# Shaping a minibinder for TrmO

The target is TrmO, a tRNA (N6-threonylcarbamoyladenosine(37)-N6)-methyltransferase from Bacillaceae, or possibly one domain of it. The site consists mostly of beta strands, where hydrophobic side chains lie among charged ones.

Target sequence: MGHITLVSIGKVKTSIKDKSYENWGDIVSEIHIDTPYIEGLEGLSDYSHAIVLFFMDDFRESFDGVWKRKPRGIEELAEKGCFAQRTKYRPNPIGVSVVEVMSIDADRIVVKGLDANDGTPVLDIKPYIPAFDVREDVKVPGWMKGLMENYF

Starting minibinder, 91 residues: SEVEEAVEEIREAAEEATDEDTREAMLEVADVIEELAEEYGFDASVNINPIPHDDDENDPTYYINLRLGNVEVLVSVEKGKIKVIVKEKKQ

Modelled complex:
Amino acid sequence: MGHITLVSIGKVKTSIKDKSYENWGDIVSEIHIDTPYIEGLEGLSDYSHAIVLFFMDDFRESFDGVWKRKPRGIEELAEKGCFAQRTKYRPNPIGVSVVEVMSIDADRIVVKGLDANDGTPVLDIKPYIPAFDVREDVKVPGWMKGLMENYF
Amino acid sequence: SEVEEAVEEIREAAEEATDEDTREAMLEVADVIEELAEEYGFDASVNINPIPHDDDENDPTYYINLRLGNVEVLVSVEKGKIKVIVKEKKQ
């Protein structure tokens, strides 16, 4: 009916076992691409940055139909809908992050700034392209600016 | 100093390594950083990420990310082999 089937193309290898909200900018991780997909990496090393789409598998069955939550559970904040935040509590717990590509060797991509735990399935990788990915004069609510301090 | 702290952090991670070649390689990295800092007068900060692999969880690849002013150096130590990637820090 409304179901989609996706494939994992690889997985994250990192020293991080539990997601946190701080200092991801300094985290170096590996992405290990499964053999059938390795040829898809051709040309990616020409970019300094990439966009990684990953599935927060730990939360696959955690969505309980609650559409509004306080961001990070912070008591002082008003509830916001899941589409107005980057929360894991959503129908499809897909993470999206822009990472710096440090090296690519065969099936192994070394990246910096990937905010995913060890073992996280990777769904897709795209090059970071300013024409697609940068917008000028953006506005965000004040509570979001506060949450993102020290995140990266 | 930040260099002294960075060098000590690398040495502490090296002492936790179970593979002797990896430990020796990491101590060499620390010694080189210390020597270069004394000669050229830079300061440094470090972040170390040991990444275990399925075929040997007791011998992870160590990623040593160094910030040296406007230069970022990523050093990897894998089974005693050292690789260096140098990137300029952009605004």
């Amino acid at each position: 009916m409304g179901h989609i089937t996706l494939v994992s193309i690889g997985k994250v290898k990192t020293s991080i076992k539990d997601k946190s909200y701080e200092n991801w900018g300094d985290i170096v991780s590996e992405i290990h691409i499964d053999t059938p997909y390795i040829e898809g990496l051709e040309g990616l090393s020409d970019y300094s940055h990439a966009i990684v789409l990953f599935f927060m598998d730990d939360f696959r069955e955690s969505f309980d139909g609650v559409w509004k939550r306080k961001p990070r559970g912070i008591e002082e904040l008003a509830e916001k809908g899941c589409f107005a935040q980057r929360t894991k509590y959503r129908p499809n717990p897909i993470g999206v992050s822009v990472v710096e590509v440090m090296s690519i060797d065969a099936d192994r991509i070394v990246v910096k700034g990937l905010d995913a735990n060890d073992g996280t399935p990777v769904l897709d990788i795209k090059p970071y392209i300013p024409a697609f990915d940068v917008r000028e004069d953006v506005k965000v609510p004040g509570w979001m600016k506060g949450l993102m301090e020290n995140y990266f | 100093s930040e260099v002294e702290e960075a060098v000590e952090e690398i040495r502490e991670a090296a002492e936790e390594a179970t593979d002797e070649d990896t430990r020796e390689a990491m101590l060499e990295v620390a010694d080189v950083i210390e020597e270069l800092a004394e000669e050229y007068g830079f300061d440094a900060s470090v972040n170390i990420n040991p990444i275990p692999h399925d075929d040997d969880e007791n011998d992870p690849t160590y990623y040593i990310n160094l910030r040296l002013g406007n230069v970022e150096v990523l050093v990897s130590v894998e089974k005693g082999k050292i690789k260096v990637i140098v990137k300029e820090k952009k605004q």

All structures and binding effects here come from computation, not measurement. Each round mutates the template, meaning the best binder so far.

## Round 1

What happens on changing arginine 67 to glycine, glutamate 78 to leucine and lysine 83 to glycine?

Result: Predicted affinity is lower, and the template stays. In the template, Arg67 and Glu78 form salt bridges with the target's Asp26 and Arg108, respectively, while the binder's Lys83 only grazes target Asp105. The mutant cannot be placed reliably. Lost charge pairs may be responsible, as may flexible glycines loosening the strands.

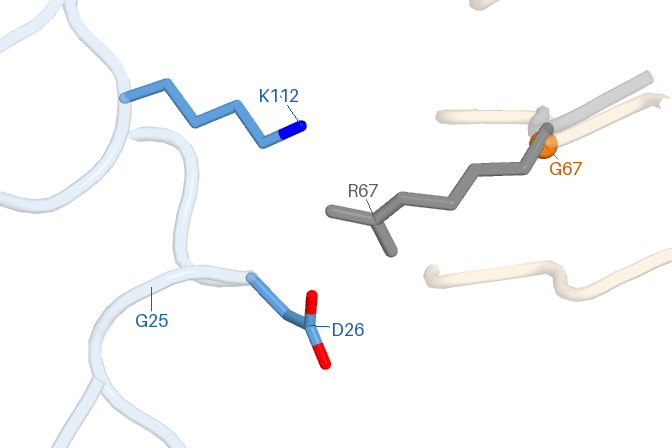
Arginine 67 (gray) to glycine (orange), with target Gly25, Asp26 and Lys112 in blue. In every panel, a dashed line is a polar contact in that particular model; the text goes by what most predictions agree on, which may be fewer bonds.

## Round 2

How does asparagine 65 to leucine, in the second strand, fare?

Result: It is predicted to boost binding and enters the template. Asparagine hardly reaches target Val28 and Lys112, whereas leucine rests against both and against Asp26. Even charged residues have nonpolar stretches, which leucine probably covers better.

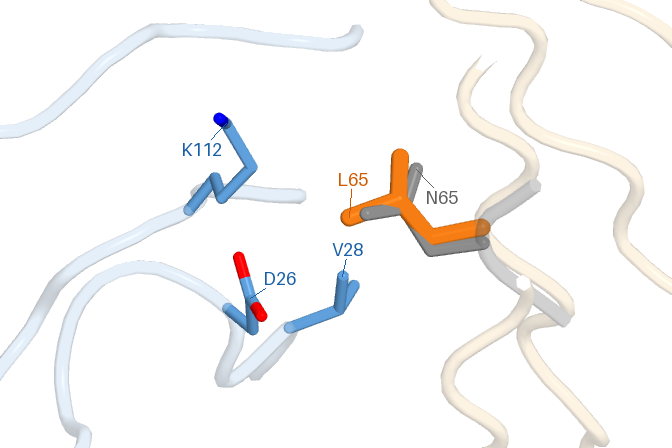
Asparagine 65 to leucine, with target Asp26, Val28 and Lys112.

## Round 3

What follows from proline 52 to tyrosine and arginine 67 to lysine?

Result: The pair comes out ahead in the prediction and is kept. Binder Lys67 preserves the salt bridge to target Asp26 without arginine's closeness to the target's positive Lys112, which may ease repulsion. Either side chain at loop position 52 only brushes target Lys13. Neither mutation is tested alone, so the credit cannot be assigned.

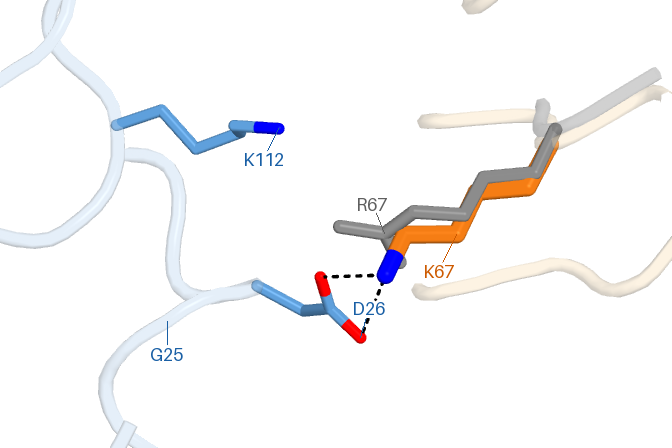
Arginine 67 to lysine, with target Gly25, Asp26 and Lys112.

## Round 4

What about asparagine 47 to histidine, isoleucine 51 to tyrosine and lysine 87 to methionine?

Result: A large predicted loss leaves the template unchanged. Its Ile51 nestles against target Lys13, Thr14, Ser15 and Glu30. Binder Asn47 touches target Asp26, and binder Lys87 hydrogen-bonds to the backbone of target Val101. No dependable complex emerges for the mutant. Tyrosine may be too bulky, though any of the mutations could contribute.

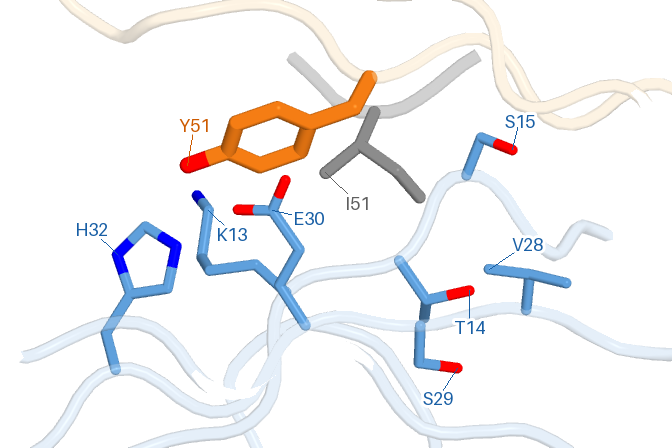
Isoleucine 51 to tyrosine, with target residues including Lys13, Thr14, Ser15 and Glu30.

## Round 5

How does isoleucine 51 to valine compare?

Result: Predicted affinity is about the same, so isoleucine stays. Valine, one carbon smaller, still meets target Lys13, Thr14 and Glu30 but no longer Ser15. A compact, branched side chain appears sufficient.

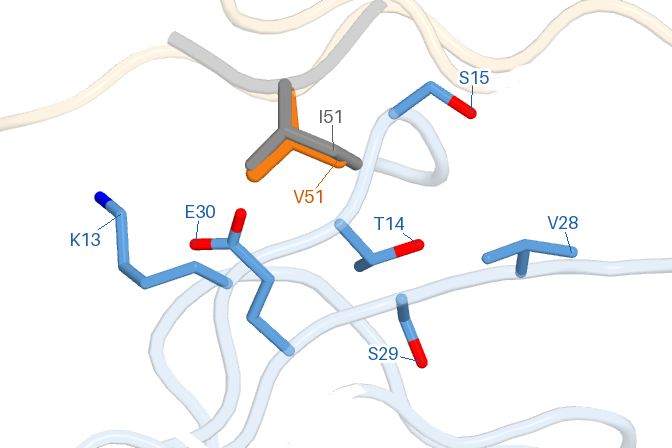
Isoleucine 51 to valine, with target residues including Lys13, Thr14, Ser15 and Glu30.

## Round 6

What comes of histidine 53 to tyrosine, aspartate 59 to asparagine and valine 86 to threonine?

Result: This design scores above the template and replaces it. In the binder's loop, Tyr53 retains histidine's hydrogen bond to target Glu30, adds one to target Arg108 and lies against target His32, plausibly thanks to its longer reach and hydroxyl group. Binder Thr86 picks up contact with target Met102. Position 59 has no lasting target contact before or after.

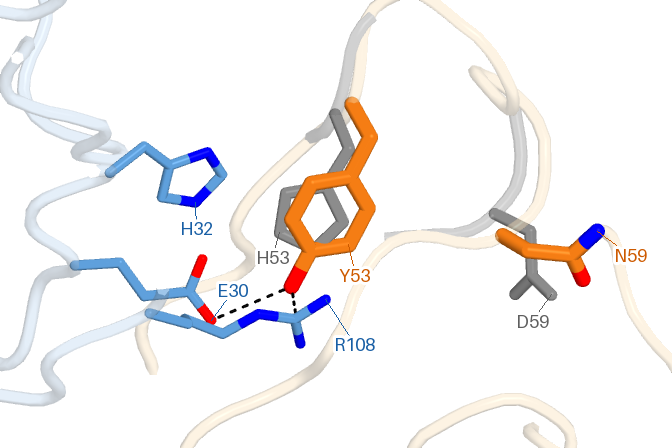
Histidine 53 to tyrosine and aspartate 59 to asparagine, with target Glu30, His32 and Arg108.

## Round 7

In the first strand, what do asparagine 49 to isoleucine and isoleucine 51 to phenylalanine do?

Result: They are predicted to diminish binding sharply and are dropped. The template's Asn49 hydrogen-bonds to target Ser15 and the backbone of target Val28, which an isoleucine side chain cannot do. Phenylalanine may also crowd the target around Lys13 and Glu30, but without a trustworthy bound structure both explanations are tentative.

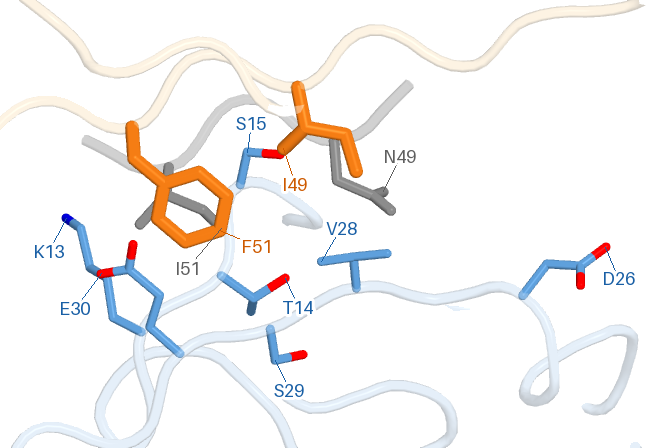
Asparagine 49 to isoleucine and isoleucine 51 to phenylalanine, with target residues including Lys13, Ser15, Val28 and Glu30.

## Round 8

What is the effect of glutamate 88 to aspartate, in the fourth strand?

Result: It comes out behind in the prediction, so glutamate remains. The shorter side chain escapes the like charge of target Glu100, which now pairs with binder Lys87. Both changes look favorable, so the contacts explain the result poorly, although binder Thr86 does lose touch with target Met102.

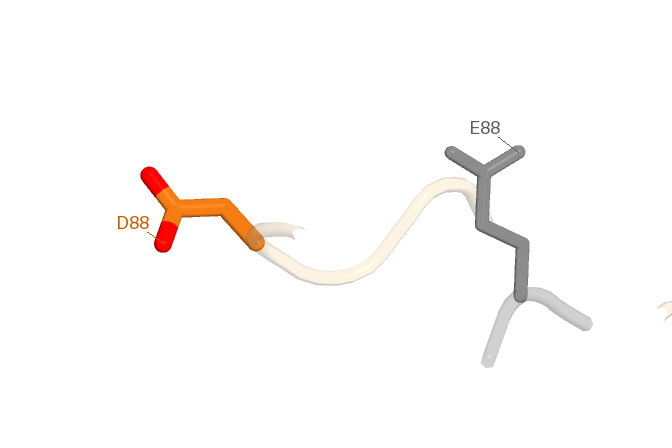
Glutamate 88 to aspartate, with the old binder overlaid on the new pose and no target residue near enough to draw.

## Round 9

Where do isoleucine 51 to tyrosine, tyrosine 63 to serine and isoleucine 85 to methionine lead?

Result: Predicted affinity is far lower, and the template stands. Its Tyr63 covers target Val28, Glu30 and Val110 and hydrogen-bonds to that glutamate, while its Ile85 meets target Met102. The mutant's placement is uncertain. Serine probably leaves a gap, and this is another poor showing for a design with a ring at position 51.

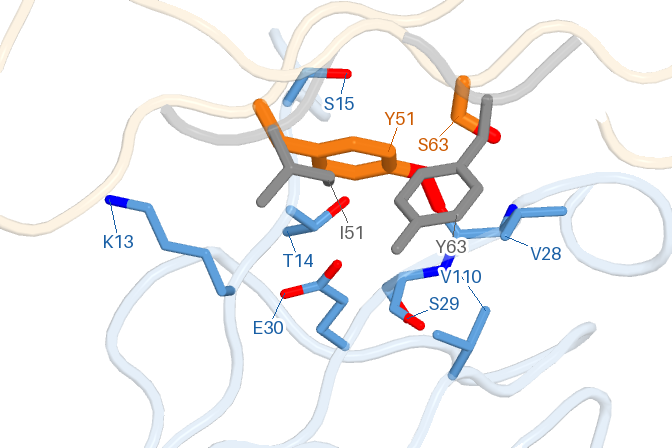
Isoleucine 51 to tyrosine and tyrosine 63 to serine, with target residues including Lys13, Val28, Glu30 and Val110.

## Round 10

How does the binder respond to asparagine 49 to valine, leucine 65 to valine and lysine 67 to arginine?

Result: It scores far below the template, and none is kept. Binder Val49 gives up the hydrogen bonds to target Ser15 and Val28, and binder Val65 only skims target Asp26 and Val28. Arginine maintains the salt bridge to target Asp26. The valines seem to offer too little polarity at 49 and too little reach at 65.

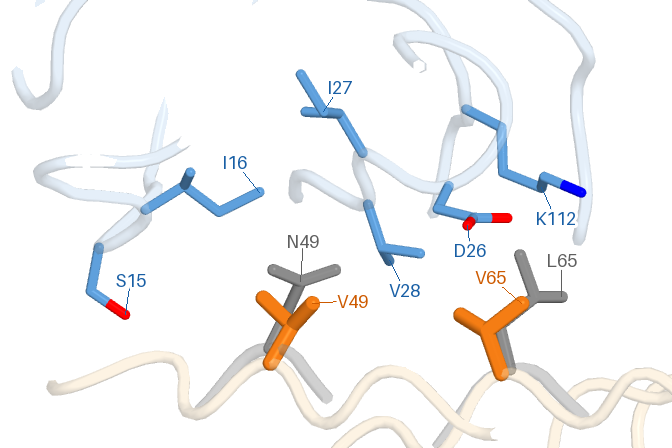
Asparagine 49 to valine and leucine 65 to valine, with target residues including Ser15, Asp26, Val28 and Lys112.

## Round 11

What happens with tyrosine 53 to asparagine, leucine 65 to tyrosine and glutamate 88 to tyrosine?

Result: The predicted loss is large, and the template holds. The binder's short Asn53 lacks the hydrogen bonds to target Glu30 and Arg108. Its Tyr65 leans on target Val28 and Lys112, perhaps disturbing that lysine, whose salt bridge with binder Glu72 disappears. Binder Tyr88 finds no stable partner on the target.

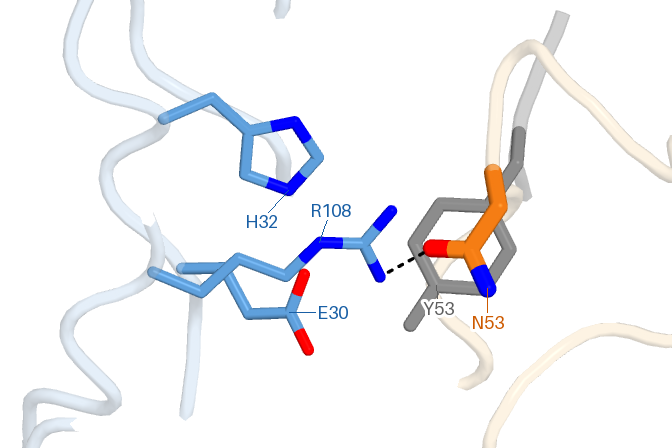
Tyrosine 53 to asparagine, with target Glu30, His32 and Arg108.

## Round 12

In the third strand, how do leucine 74 to phenylalanine and glutamate 78 to valine fare?

Result: They come out far behind in the prediction and are discarded. Phenylalanine adds target Val110 to leucine's partners, Val28 and Met102. However, target Arg108 loses both its salt bridge to position 78 and its hydrogen bond to binder Tyr53, and binder Asn49 releases target Ser15. The extra packing apparently cannot offset these polar losses.

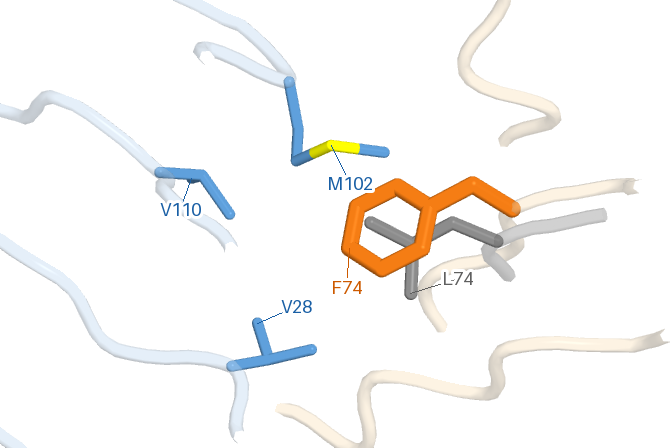
Leucine 74 to phenylalanine, with target Val28, Met102 and Val110.

## Round 13

What about asparagine 49 to aspartate with glutamate 78 to lysine?

Result: The prediction is roughly level, and the template is retained. Aspartate, shaped like asparagine, preserves the hydrogen bonds to target Ser15 and Val28 and also contacts target Ile27. Lysine forfeits the salt bridge to target Arg108. Either that bridge is dispensable or aspartate compensates, so its loss alone may not explain rounds 1 and 12.

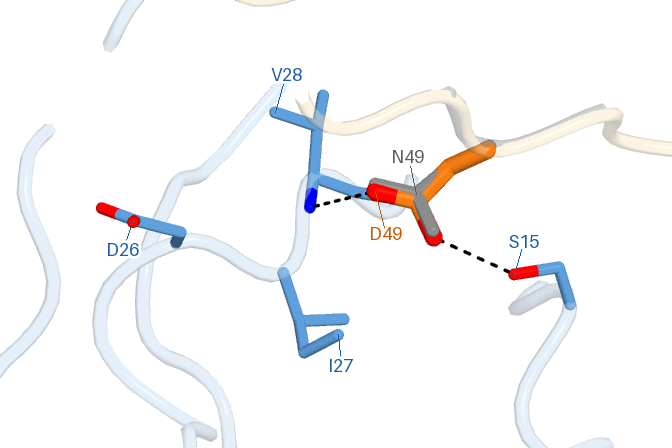
Asparagine 49 to aspartate, with target Ser15, Asp26, Ile27 and Val28.

## Round 14

What do tyrosine 63 to lysine and leucine 65 to tyrosine bring?

Result: Predicted affinity is much lower, so neither is adopted. The template's residues together cover target Asp26, Val28, Glu30, Val110 and Lys112, whereas the mutant yields no convincing bound arrangement. Flexible, charged lysine is probably a poor substitute for a ring lying over valines, and tyrosine may be oversized at 65.

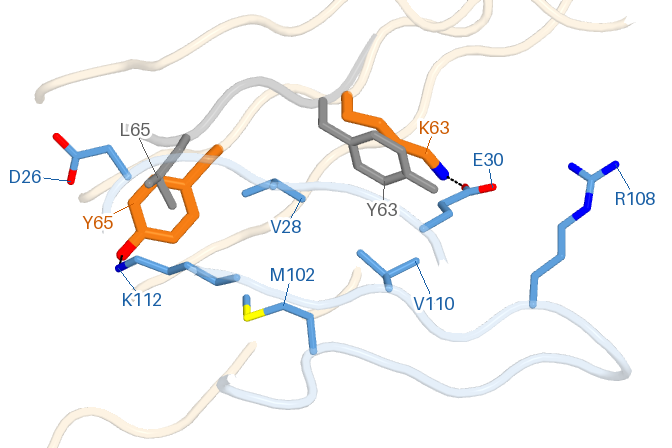
Tyrosine 63 to lysine and leucine 65 to tyrosine, with target residues including Val28, Glu30, Val110 and Lys112.

## Round 15

What follows from tyrosine 53 to histidine and threonine 86 to valine?

Result: Restoring these starting residues is predicted to diminish binding, and the template stays. Histidine still hydrogen-bonds to target Glu30 but merely rests against target Arg108, and valine loses target Met102. Because binder Asn59 remains, the gain in round 6 likely owes something to position 53, 86 or both.

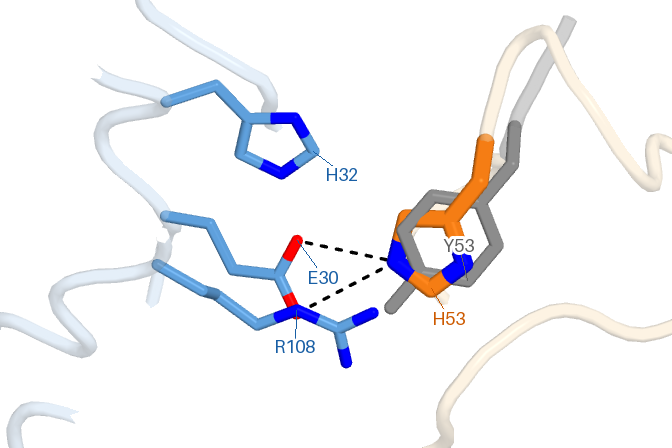
Tyrosine 53 to histidine, with target Glu30, His32 and Arg108.

## The best design

The template from round 6 is best overall, with predicted affinity far above the start. It carries Tyr52, Tyr53, Asn59, Leu65, Lys67 and Thr86, and its interface is modelled with confidence.

Final sequence: SEVEEAVEEIREAAEEATDEDTREAMLEVADVIEELAEEYGFDASVNINPIYYDDDENNPTYYILLKLGNVEVLVSVEKGKIKVITKEKKQ

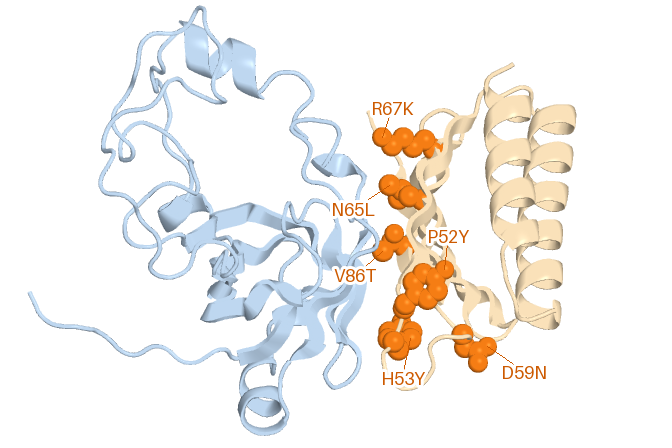
The final complex, with the target pale blue, the binder pale orange and side chains that differ from the start as orange spheres.

## What this target wants

The predictions favor a well-fitted hydrophobic center: binder Tyr63 over target Val28 and Val110, binder Leu74 against target Val28 and Met102, and compact isoleucine or valine at 51. Binder Leu65, beside target Asp26 and Lys112, is the only improvement isolated by a single mutation.

Around that center, they favor hydrogen bonds from asparagine or possibly aspartate at 49 to target Ser15 and Val28, and from tyrosine at 53 to target Glu30 and Arg108. Binder Lys67 and Glu72 complement the charges of target Asp26 and Lys112, while binder Thr86 adds contact with target Met102.

They disfavor designs with aromatic rings at binder positions 51, 65 or 74, hydrophobic residues at 49 or 78, glycines in the strands, or replacements for the tyrosines at 53 and 63. Each of these warnings rests on combined mutations, so the blame on any one position remains an inference.